# Mutating an antibody Fv against an archaeal zinc-binding protein

The target is a zinc-binding protein from Archaea, possibly one domain of it: MVRNVNENSQKENEKEILLVSCSGASNTGTLSDCVVRELVNENPKKYKLLCLPALALGRKNAMESLKNASHIIVLDGCAMKCATQILQEKGRSPDVSIELAKDCGIKKNMIPTCEKEDVKKIKELVKRATENW

The starting heavy (HC) and light (LC) chains, each numbered sequentially: VH: QVQLVQSGAEVKKPGSSVKVSCKAFGGNFSLLSISWVRQAPGQGLEWMGRIAVYFDRTNYAQKFQGRVTLIADKSTNTAYMELSSLRSEDTAVYYCAGYNPLPPPRNLPIWGQGTMVTVSS VL: DIQMTQSPSSLSASVGDRVTITCRASQGIGKNLAWYQQKPEKAPKSLIYAASNLASGVPSRFSGSGSGTDFTLTISSLQPEDFATYYCQQTFGERLTFGGGTKVEIK

Predicted structure:
């Protein structure tokens, strides 16, 4: 009987990195969303996007993604760290937590735009944070 | 673990400028957020500003806006604080404090030893 | 800017005493508050970040609590090396601010 591709796919996914963004209404919330989506699009075998509202509601698929992830990276737009708080309420702390307004020196405003140079730099920062994973 | 070593004490005349250095050893300077904090004799701590080195972005306290300039030189792993138009009230110990947002270690500021700047006629 | 009101400005205590220092923010800051210890002629030392997390190497007799606007630093049993000045700092805004400090003196 053919031993299956599923076992190899499970081994290939052992280093799956779960990306979580606050995706709030501010410029920095928007930036968090842009960064995580670009990372997933670049490397969908390595990065998986978490649906944060589904996690907050305790939806089965979101909870399973949280349980199965080898590592979790959270990008919060501001000091309220809403995405981090939701994760912690569901029993998991992030392995990397980046607060974009503070860590990138961005003045927060309510204009939902993604500056391309900031996206590029934050993506590189995430890659540096995960070099030894 | 990163260590921050600051330049030596300075005596300055009113109206001049001072440039204090803060050199990082044993860490990722480019990933640091570096705050500058001063303390006048017998007084509390006063935050002056911050530079996110990786992004080359600054935030200044309102009181110092227009007089302070924060610089990071990645080639020498050195941050600088320049304060212009000095007055006697600027006599203080000036500290740099580094924060790395990435683990490990995370969320723990490391302080330089301080630099005494004396402004007198 | 977010103002930080720290009290008391000074206190006298004996070794073994329980010491409580408070810090109030002019607006809600979540848990974005740090505590520092400073001894005379020395750089400040980080004690607590995110309101309640002890920095590495800080003795367990130190604890922090609070969220929103009201925060507390507690030393459960004061030791001789704990006589120092303590500062809170809000880390919520783009412009950071310190409390005025609390000097803990030997009685």
């Amino acid at each position: 009987m053919v031993r299956n591709v599923n076992e190899n796919s499970q081994k290939e996914n052992e280093k799956e990195i779960l990306l979580v963004s606050c995706s709030g209404a501010s410029n920095t919330g928007t930036l968090s969303d842009c960064v995580v989506r670009e990372l997933v699009n670049e490397n969908p075998k390595k990065y998986k996007l978490l649906c944060l509202p589904a996690l907050a509601l305790g939806r089965k698929n979101a909870m399973e993604s949280l349980k199965n992830a080898s590592h979790i990276i959270v990008l919060d737009g501001c000091a309220m760290k809403c995405a981090t708080q939701i994760l912690q309420e569901k029993g998991r702390s992030p392995d990397v937590s980046i607060e974009l307004a503070k860590d990138c020196g961005i003045k927060k405003n309510m204009i939902p735009t993604c500056e391309k140079e900031d996206v590029k730099k934050i993506k590189e920062l995430v890659k540096r944070a995960t070099e030894n994973w | 673990q990163v260590q921050l070593v600051q330049s030596g004490a300075e005596v300055k005349k009113p109206g001049s400028s001072v440039k204090v250095s803060c050199k990082a050893f044993g860490g990722n300077f480019s990933l640091l957020s570096i705050s500058w904090v001063r303390q006048a004799p017998g007084q509390g701590l006063e935050w002056m500003g911050r530079i996110a080195v990786y992004f080359d972005r600054t935030n200044y306290a309102q009181k110092f806006q227009g007089r302070v300039t924060l610089i990071a030189d990645k080639s020498t792993n050195t941050a600088y604080m320049e304060l212009s138009s000095l007055r006697s009230e600027d006599t203080a110990v000036y500290y740099c404090a580094g924060y790395n947002p990435l683990p490990p270690p995370r969320n723990l500021p490391i302080w330089g030893q301080g630099t005494m700047v004396t402004v007198s006629s | 800017d977010i103002q930080m009101t720290q009290s008391p400005s000074s206190l006298s205590a004996s070794v073994g005493d329980r010491v409580t220092i408070t810090c109030r923010a002019s607006q809600g800051i979540g848990k974005n508050l740090a505590w520092y210890q400073q001894k005379p002629e020395k750089a400040p030392k980080s004690l607590i970040y995110a309101a309640s997390n002890l920095a590495s190497g800080v003795p367990s007799r130190f604890s922090g609590s609070g969220s929103g606007t009201d925060f507390t630093l507690t030393i459960s049993s004061l030791q001789p090396e704990d006589f120092a000045t303590y500062y809170c700092q809000q880390t919520f805004g783009e412009r950071l601010t310190f409390g005025g400090g609390t000097k803990v003196e030997i009685k």

Every structure here, and every gain, loss or tie, is a computational estimate rather than a measurement.

## Round 1: HC p.Phe55Asn + p.Tyr99Glu + LC p.Asn32Leu

Q: Do these mutations raise binding?

A: They don't; predicted binding falls sharply. In the parent, here the starting design, HC Phe55 in CDR-H2 rests against target Asp103, Cys104, Lys121, Ile122 and Leu125. HC Tyr99 grazes Lys102 and Asp103, and LC Asn32 hydrogen-bonds to the Ala79 backbone. Losing the Phe55 ring and Asn32 amide could hurt, but the variant cannot be placed reliably, so its contacts are unknown.

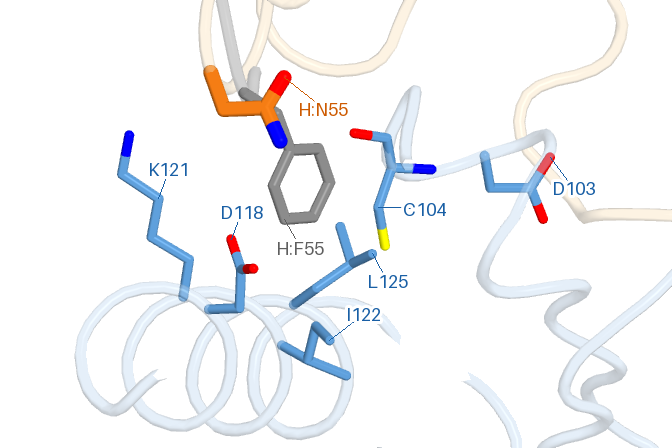
HC p.Phe55Asn, overlaid on the parent's pose near Cys104, Lys121, Ile122 and Leu125, with the old side chain gray, the new one orange and target residues blue. In every panel, a dashed line is a polar contact in that particular model; the discussion ignores those that don't recur across predictions.

## Round 2: HC p.Tyr99His + LC p.Asn32Tyr

Q: How does this pair affect recognition of the target?

A: Predicted recognition suffers badly, again without a trustworthy pose. A bulky tyrosine may not fit where LC Asn32 meets the target's Ala79 loop. Both rounds also replace HC Tyr99, however, so either position could be responsible.

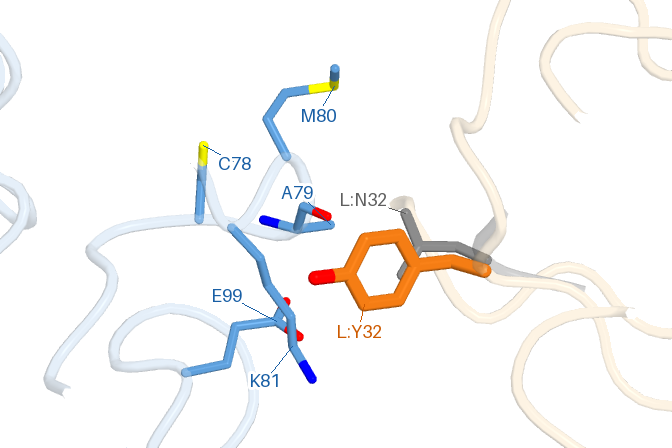
LC p.Asn32Tyr, overlaid on the parent's pose near target Ala79, Met80 and Lys81.

## Round 3: HC p.Pro101Leu

Q: Is this mutation tolerated without loss of affinity?

A: Yes, and predicted affinity even improves. Leucine in CDR-H3 lies against target Asp103, as proline did. Nearby, HC Tyr99 gains a hydrogen bond to Asp103, and the LC Thr91 backbone gains one to Lys102. HC Tyr54 loses its bond to Glu124, and HC Pro103 leaves Val96. Removing proline's backbone constraint may let the loop settle more favorably. This variant becomes the parent.

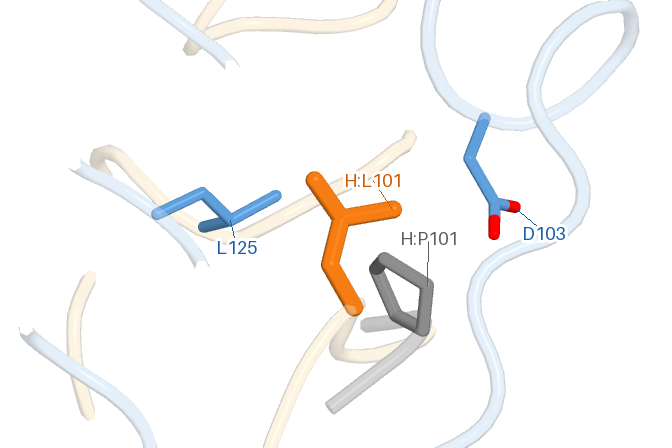
HC p.Pro101Leu beside target Asp103 and Leu125.

## Round 4: HC p.Arg57Trp + p.Pro104Gly

Q: Do these mutations strengthen binding?

A: They don't; modelled binding weakens. HC Arg57 forms a salt bridge with target Asp118 and a hydrogen bond to the Cys104 backbone. Tryptophan bonds to the Gly105 backbone instead and has no charge to offer Asp118. In CDR-H3, Gly104 gives up proline's packing on target Asp95 and Val96. Either loss could matter, and the parent stays.

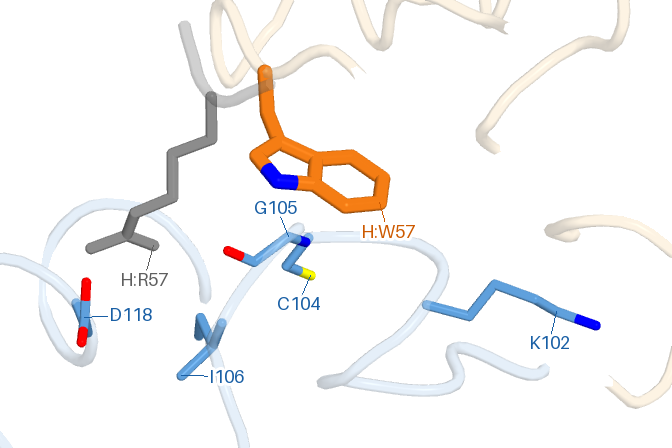
HC p.Arg57Trp near target Cys104, Gly105 and Asp118.

## Round 5: HC p.Ala52Leu + p.Tyr54Arg

Q: Could you help me understand what this CDR-H2 pair does to recognition?

A: Recognition is predicted to suffer greatly. HC Leu52 presses on target Asp103 and Cys104, where alanine only brushed Asp103. HC Arg54 keeps tyrosine's bond to the Lys121 backbone and adds a salt bridge to Glu124. But HC Phe55 loses Asp103 and Leu125, and HC Tyr99 loses its Asp103 bond. The new side chains may be displacing useful neighbors, and neither is kept.

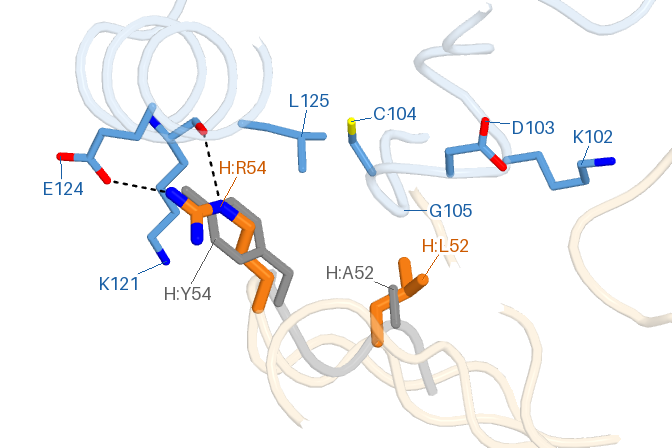
HC p.Ala52Leu + p.Tyr54Arg near target Asp103, Cys104, Lys121 and Glu124.

## Round 6: HC p.Arg50Lys + p.Phe55Ile + LC p.Phe92Val

Q: Does affinity survive these mutations?

A: No, much of the predicted affinity is lost. HC Lys50 preserves arginine's bond to the target Lys102 backbone. HC Ile55 still reaches Cys104 and Lys121 but misses Asp103, Ile122 and Leu125, while LC Val92 keeps Ala79 and drops Met80. Shrinking both aromatic side chains probably leaves greasy surface uncovered, though their effects cannot be separated. The parent is unchanged.

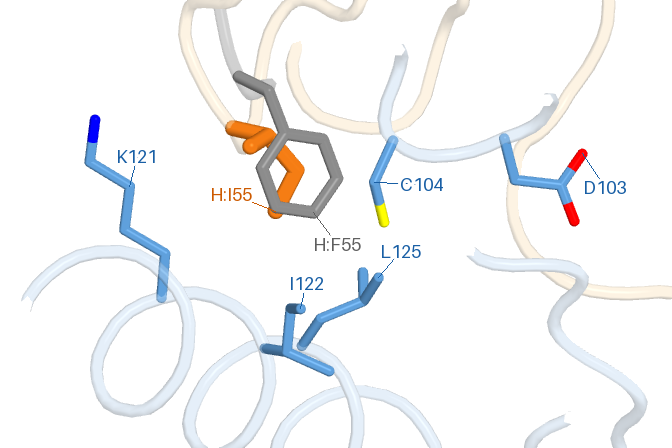
HC p.Phe55Ile near target Cys104, Lys121, Ile122 and Leu125.

## Round 7: HC p.Tyr54Leu + p.Pro103Thr

Q: Does this pair raise binding?

A: It does, in the prediction. HC Leu54 retains tyrosine's packing on target Leu125, a natural hydrophobic partner, but gives up the Lys121 contacts. HC residue 103 has no lasting target contact before or after. Elsewhere, HC Leu101 reaches Leu125 as HC Phe55 slips off it and Asp103, and HC Asn59 bonds to the Gly105 backbone. These mixed shifts do not clearly explain the gain. Both mutations join the parent.

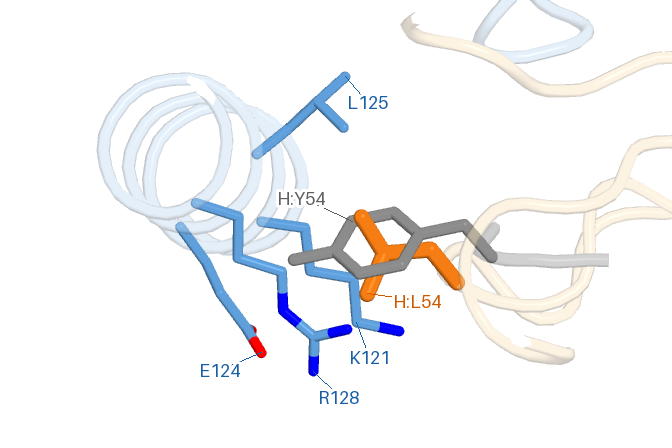
HC p.Tyr54Leu near target Lys121, Glu124 and Leu125.

## Round 8: HC p.Leu102Thr + LC p.Gly30Asn + p.Leu96Asp

Q: What do these mutations do to recognition?

A: Computed recognition improves. In CDR-L3, LC Asp96 forms a salt bridge with target Lys102, where leucine made no stable contact. HC Thr102 keeps Leu125 and Ala129 but releases Arg128, which HC Leu31 picks up. LC Asn30 only skims Met80 and Gln85. HC Arg50 loses its backbone bond and sits close to the like-charged Lys102. The new charge pair is a plausible source of the gain, but it is not tested alone. All three mutations carry forward.

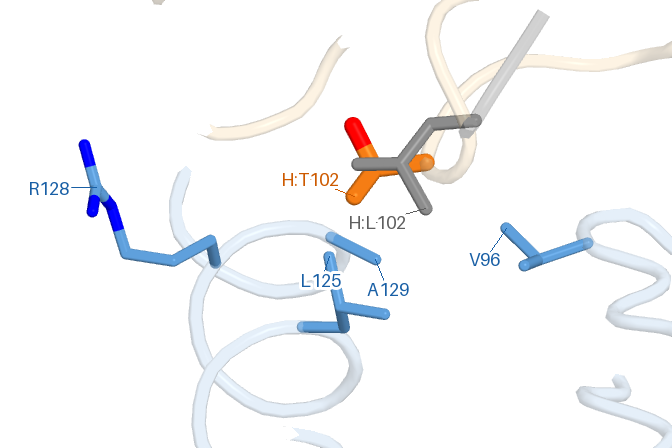
HC p.Leu102Thr near target Leu125, Arg128 and Ala129.

## Round 9: HC p.Phe55Leu

Q: Is this swap tolerated without loss of affinity?

A: No, predicted affinity drops. In this parent, HC Phe55 covers target Cys104, Lys121, Ile122 and Leu125. Leucine trades Leu125 for Ile106, while HC Leu54 loses its packing on Lys121 and HC Arg57 its bond to Cys104. This lone change suggests that greasiness is not enough: the ring's shape seems to suit the site and support its neighbors. Phenylalanine stays.

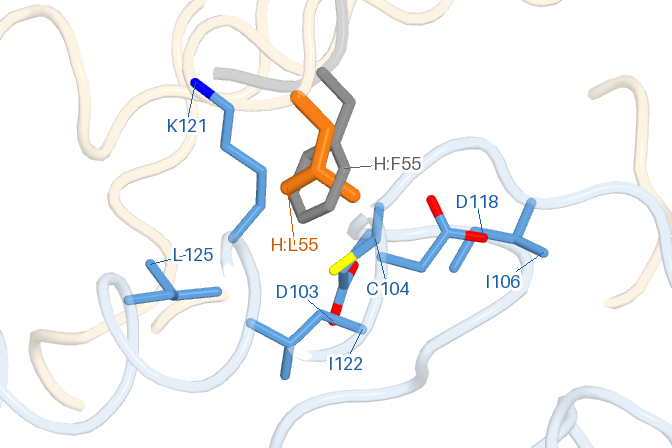
HC p.Phe55Leu among target Cys104, Ile106, Ile122 and Leu125.

## Round 10: HC p.Leu54Tyr

Q: Does restoring tyrosine raise binding?

A: It doesn't; it lowers predicted binding. HC Leu54 now lies along target Lys121, Glu124 and Leu125, its backbone bonded to Lys121. Tyrosine lacks that bond but gains one to Glu124 and reaches Arg128, and HC Ser30 and Tyr99 add hydrogen bonds too. However, HC Ala52 leaves Cys104 and HC Leu101 leaves Leu125. The polar gains apparently fail to repay the lost packing, so leucine remains.

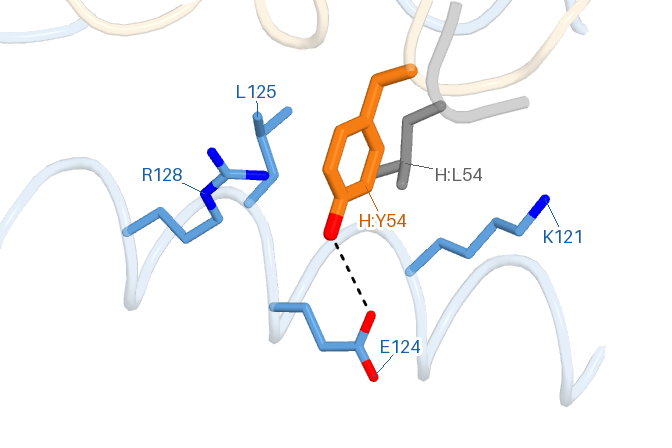
HC p.Leu54Tyr beside target Lys121, Glu124, Leu125 and Arg128.

## Round 11: HC p.Arg57Glu + LC p.Asp96Glu

Q: How do these glutamates affect recognition?

A: Modelled recognition suffers severely. LC Glu96 keeps the salt bridge to target Lys102. HC Glu57 pairs with Lys121 but forfeits arginine's links to Asp118 and the Cys104 backbone, and HC Ala52, Leu54 and Phe55 each lose some packing. Reversing the charge near acidic Asp118 is the likelier cause, in line with round 4, though neither round isolates it. The parent stands.

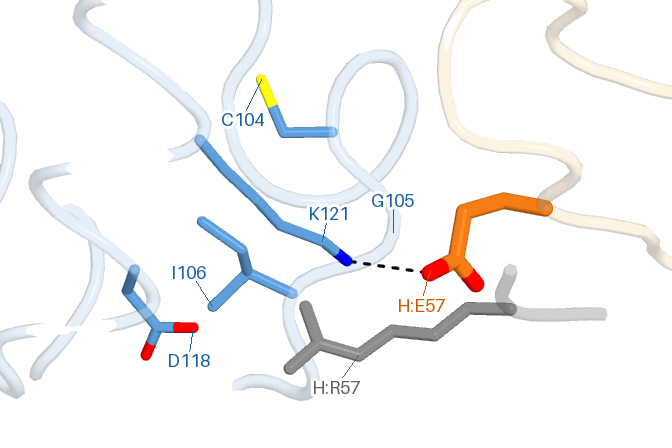
HC p.Arg57Glu near target Cys104, Asp118 and Lys121.

## Round 12: HC p.Asn28Ile + p.Phe55Ser

Q: Is this pair tolerated without loss of affinity?

A: No, computed affinity falls steeply. HC Ile28 in CDR-H1 leans on target Arg128, which asparagine scarcely reached. HC Ser55 bonds to the Cys104 backbone, while HC Arg57 stops doing so, and all the ring's packing disappears. A small polar group probably cannot cover Ile122 and Leu125. Neither mutation is retained.

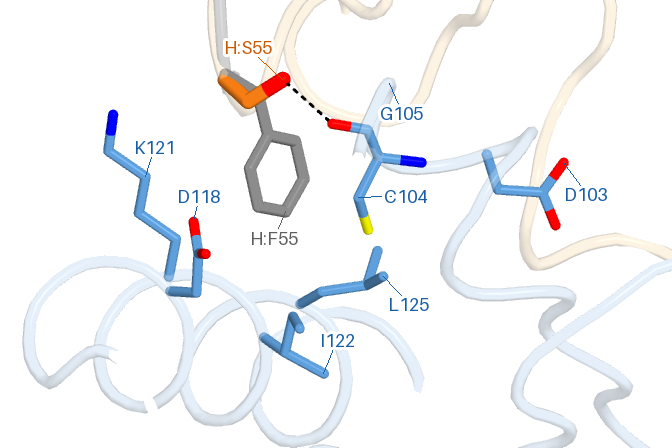
HC p.Phe55Ser near target Cys104, Ile122 and Leu125.

## Round 13: HC p.Asn28Tyr + p.Phe55Tyr

Q: Do these tyrosines raise binding?

A: They don't; predicted binding declines. HC Tyr28 adds packing and hydrogen bonds with target Arg128 and Glu131. HC Tyr55 shifts from Ile122 and Leu125 toward Gly105 and Ile106, and bonds to Asp118, while HC Arg57 loses its salt bridge there. The hydroxyl may draw the ring off its hydrophobic seat and compete with arginine, although Tyr28 could contribute. The parent holds.

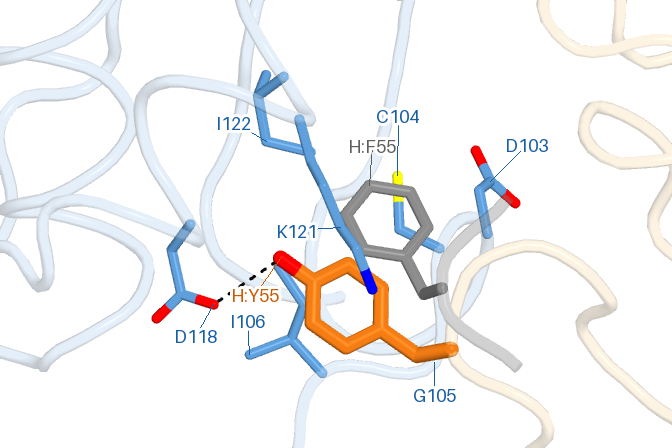
HC p.Phe55Tyr near target Cys104, Ile106, Asp118 and Ile122.

## Round 14: HC p.Asn28Met + p.Arg50Tyr

Q: What is this pair's effect on recognition?

A: Predicted recognition looks essentially the same. HC Met28 settles against target Arg128. HC Tyr50 keeps arginine's packing on Lys102, removes the like-charge pairing and bonds to that residue's backbone. The contacts look helpful and do not explain the tie. The parent is kept.

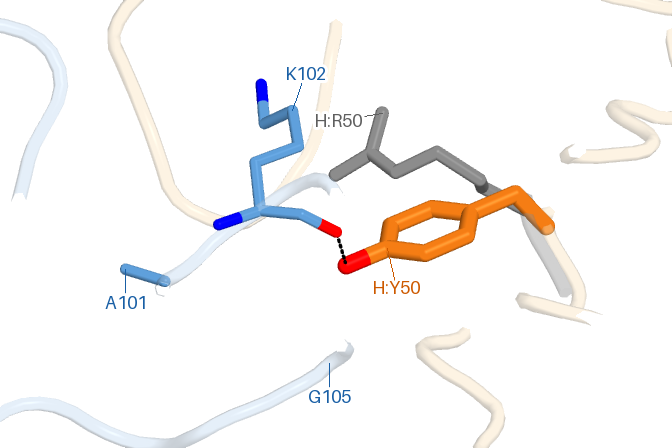
HC p.Arg50Tyr near target Ala101, Lys102 and Gly105.

## What this target wants from a binder

The best design comes from round 8 and carries HC p.Tyr54Leu + p.Pro101Leu + p.Leu102Thr + p.Pro103Thr + LC p.Gly30Asn + p.Leu96Asp. It is predicted to bind far better than the start, with a confidently modelled interface.

Its sequence: VH: QVQLVQSGAEVKKPGSSVKVSCKAFGGNFSLLSISWVRQAPGQGLEWMGRIAVLFDRTNYAQKFQGRVTLIADKSTNTAYMELSSLRSEDTAVYYCAGYNLTTPPRNLPIWGQGTMVTVSS VL: DIQMTQSPSSLSASVGDRVTITCRASQGINKNLAWYQQKPEKAPKSLIYAASNLASGVPSRFSGSGSGTDFTLTISSLQPEDFATYYCQQTFGERDTFGGGTKVEIK

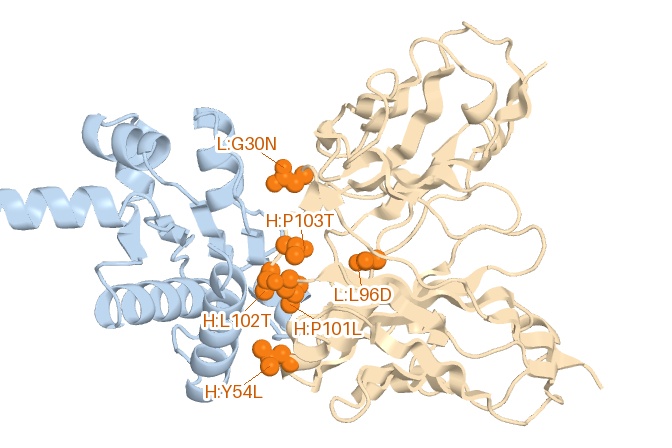
The final complex, with the target pale blue, the binder pale orange and side chains that differ from the start as orange spheres.

The predictions favor hydrophobic cover over the target's helical patch of Cys104, Lys121, Ile122 and Leu125. Phenylalanine suits HC 55, and leucine suits HC 54 and 101, with small Ala52 and Thr102 alongside.

Around that patch, they favor complementary charges: HC Arg57 for target Asp118, LC Asp96 for Lys102 and LC Glu94 for Lys107. LC Asn32 and Phe92 hold the Ala79–Met80 loop, though the evidence for these outer positions comes from combined mutations or contacts alone. HC 28 and 50 appear to allow some variation.

The predictions argue against smaller or more polar residues at HC 55 and tyrosine at HC 54. More tentatively, they disfavor bulk at HC 52, losing the positive charge at HC 57, and replacing HC Tyr99 and LC Asn32 together. A new hydrogen bond or salt bridge seems a poor trade when it disturbs the central packing.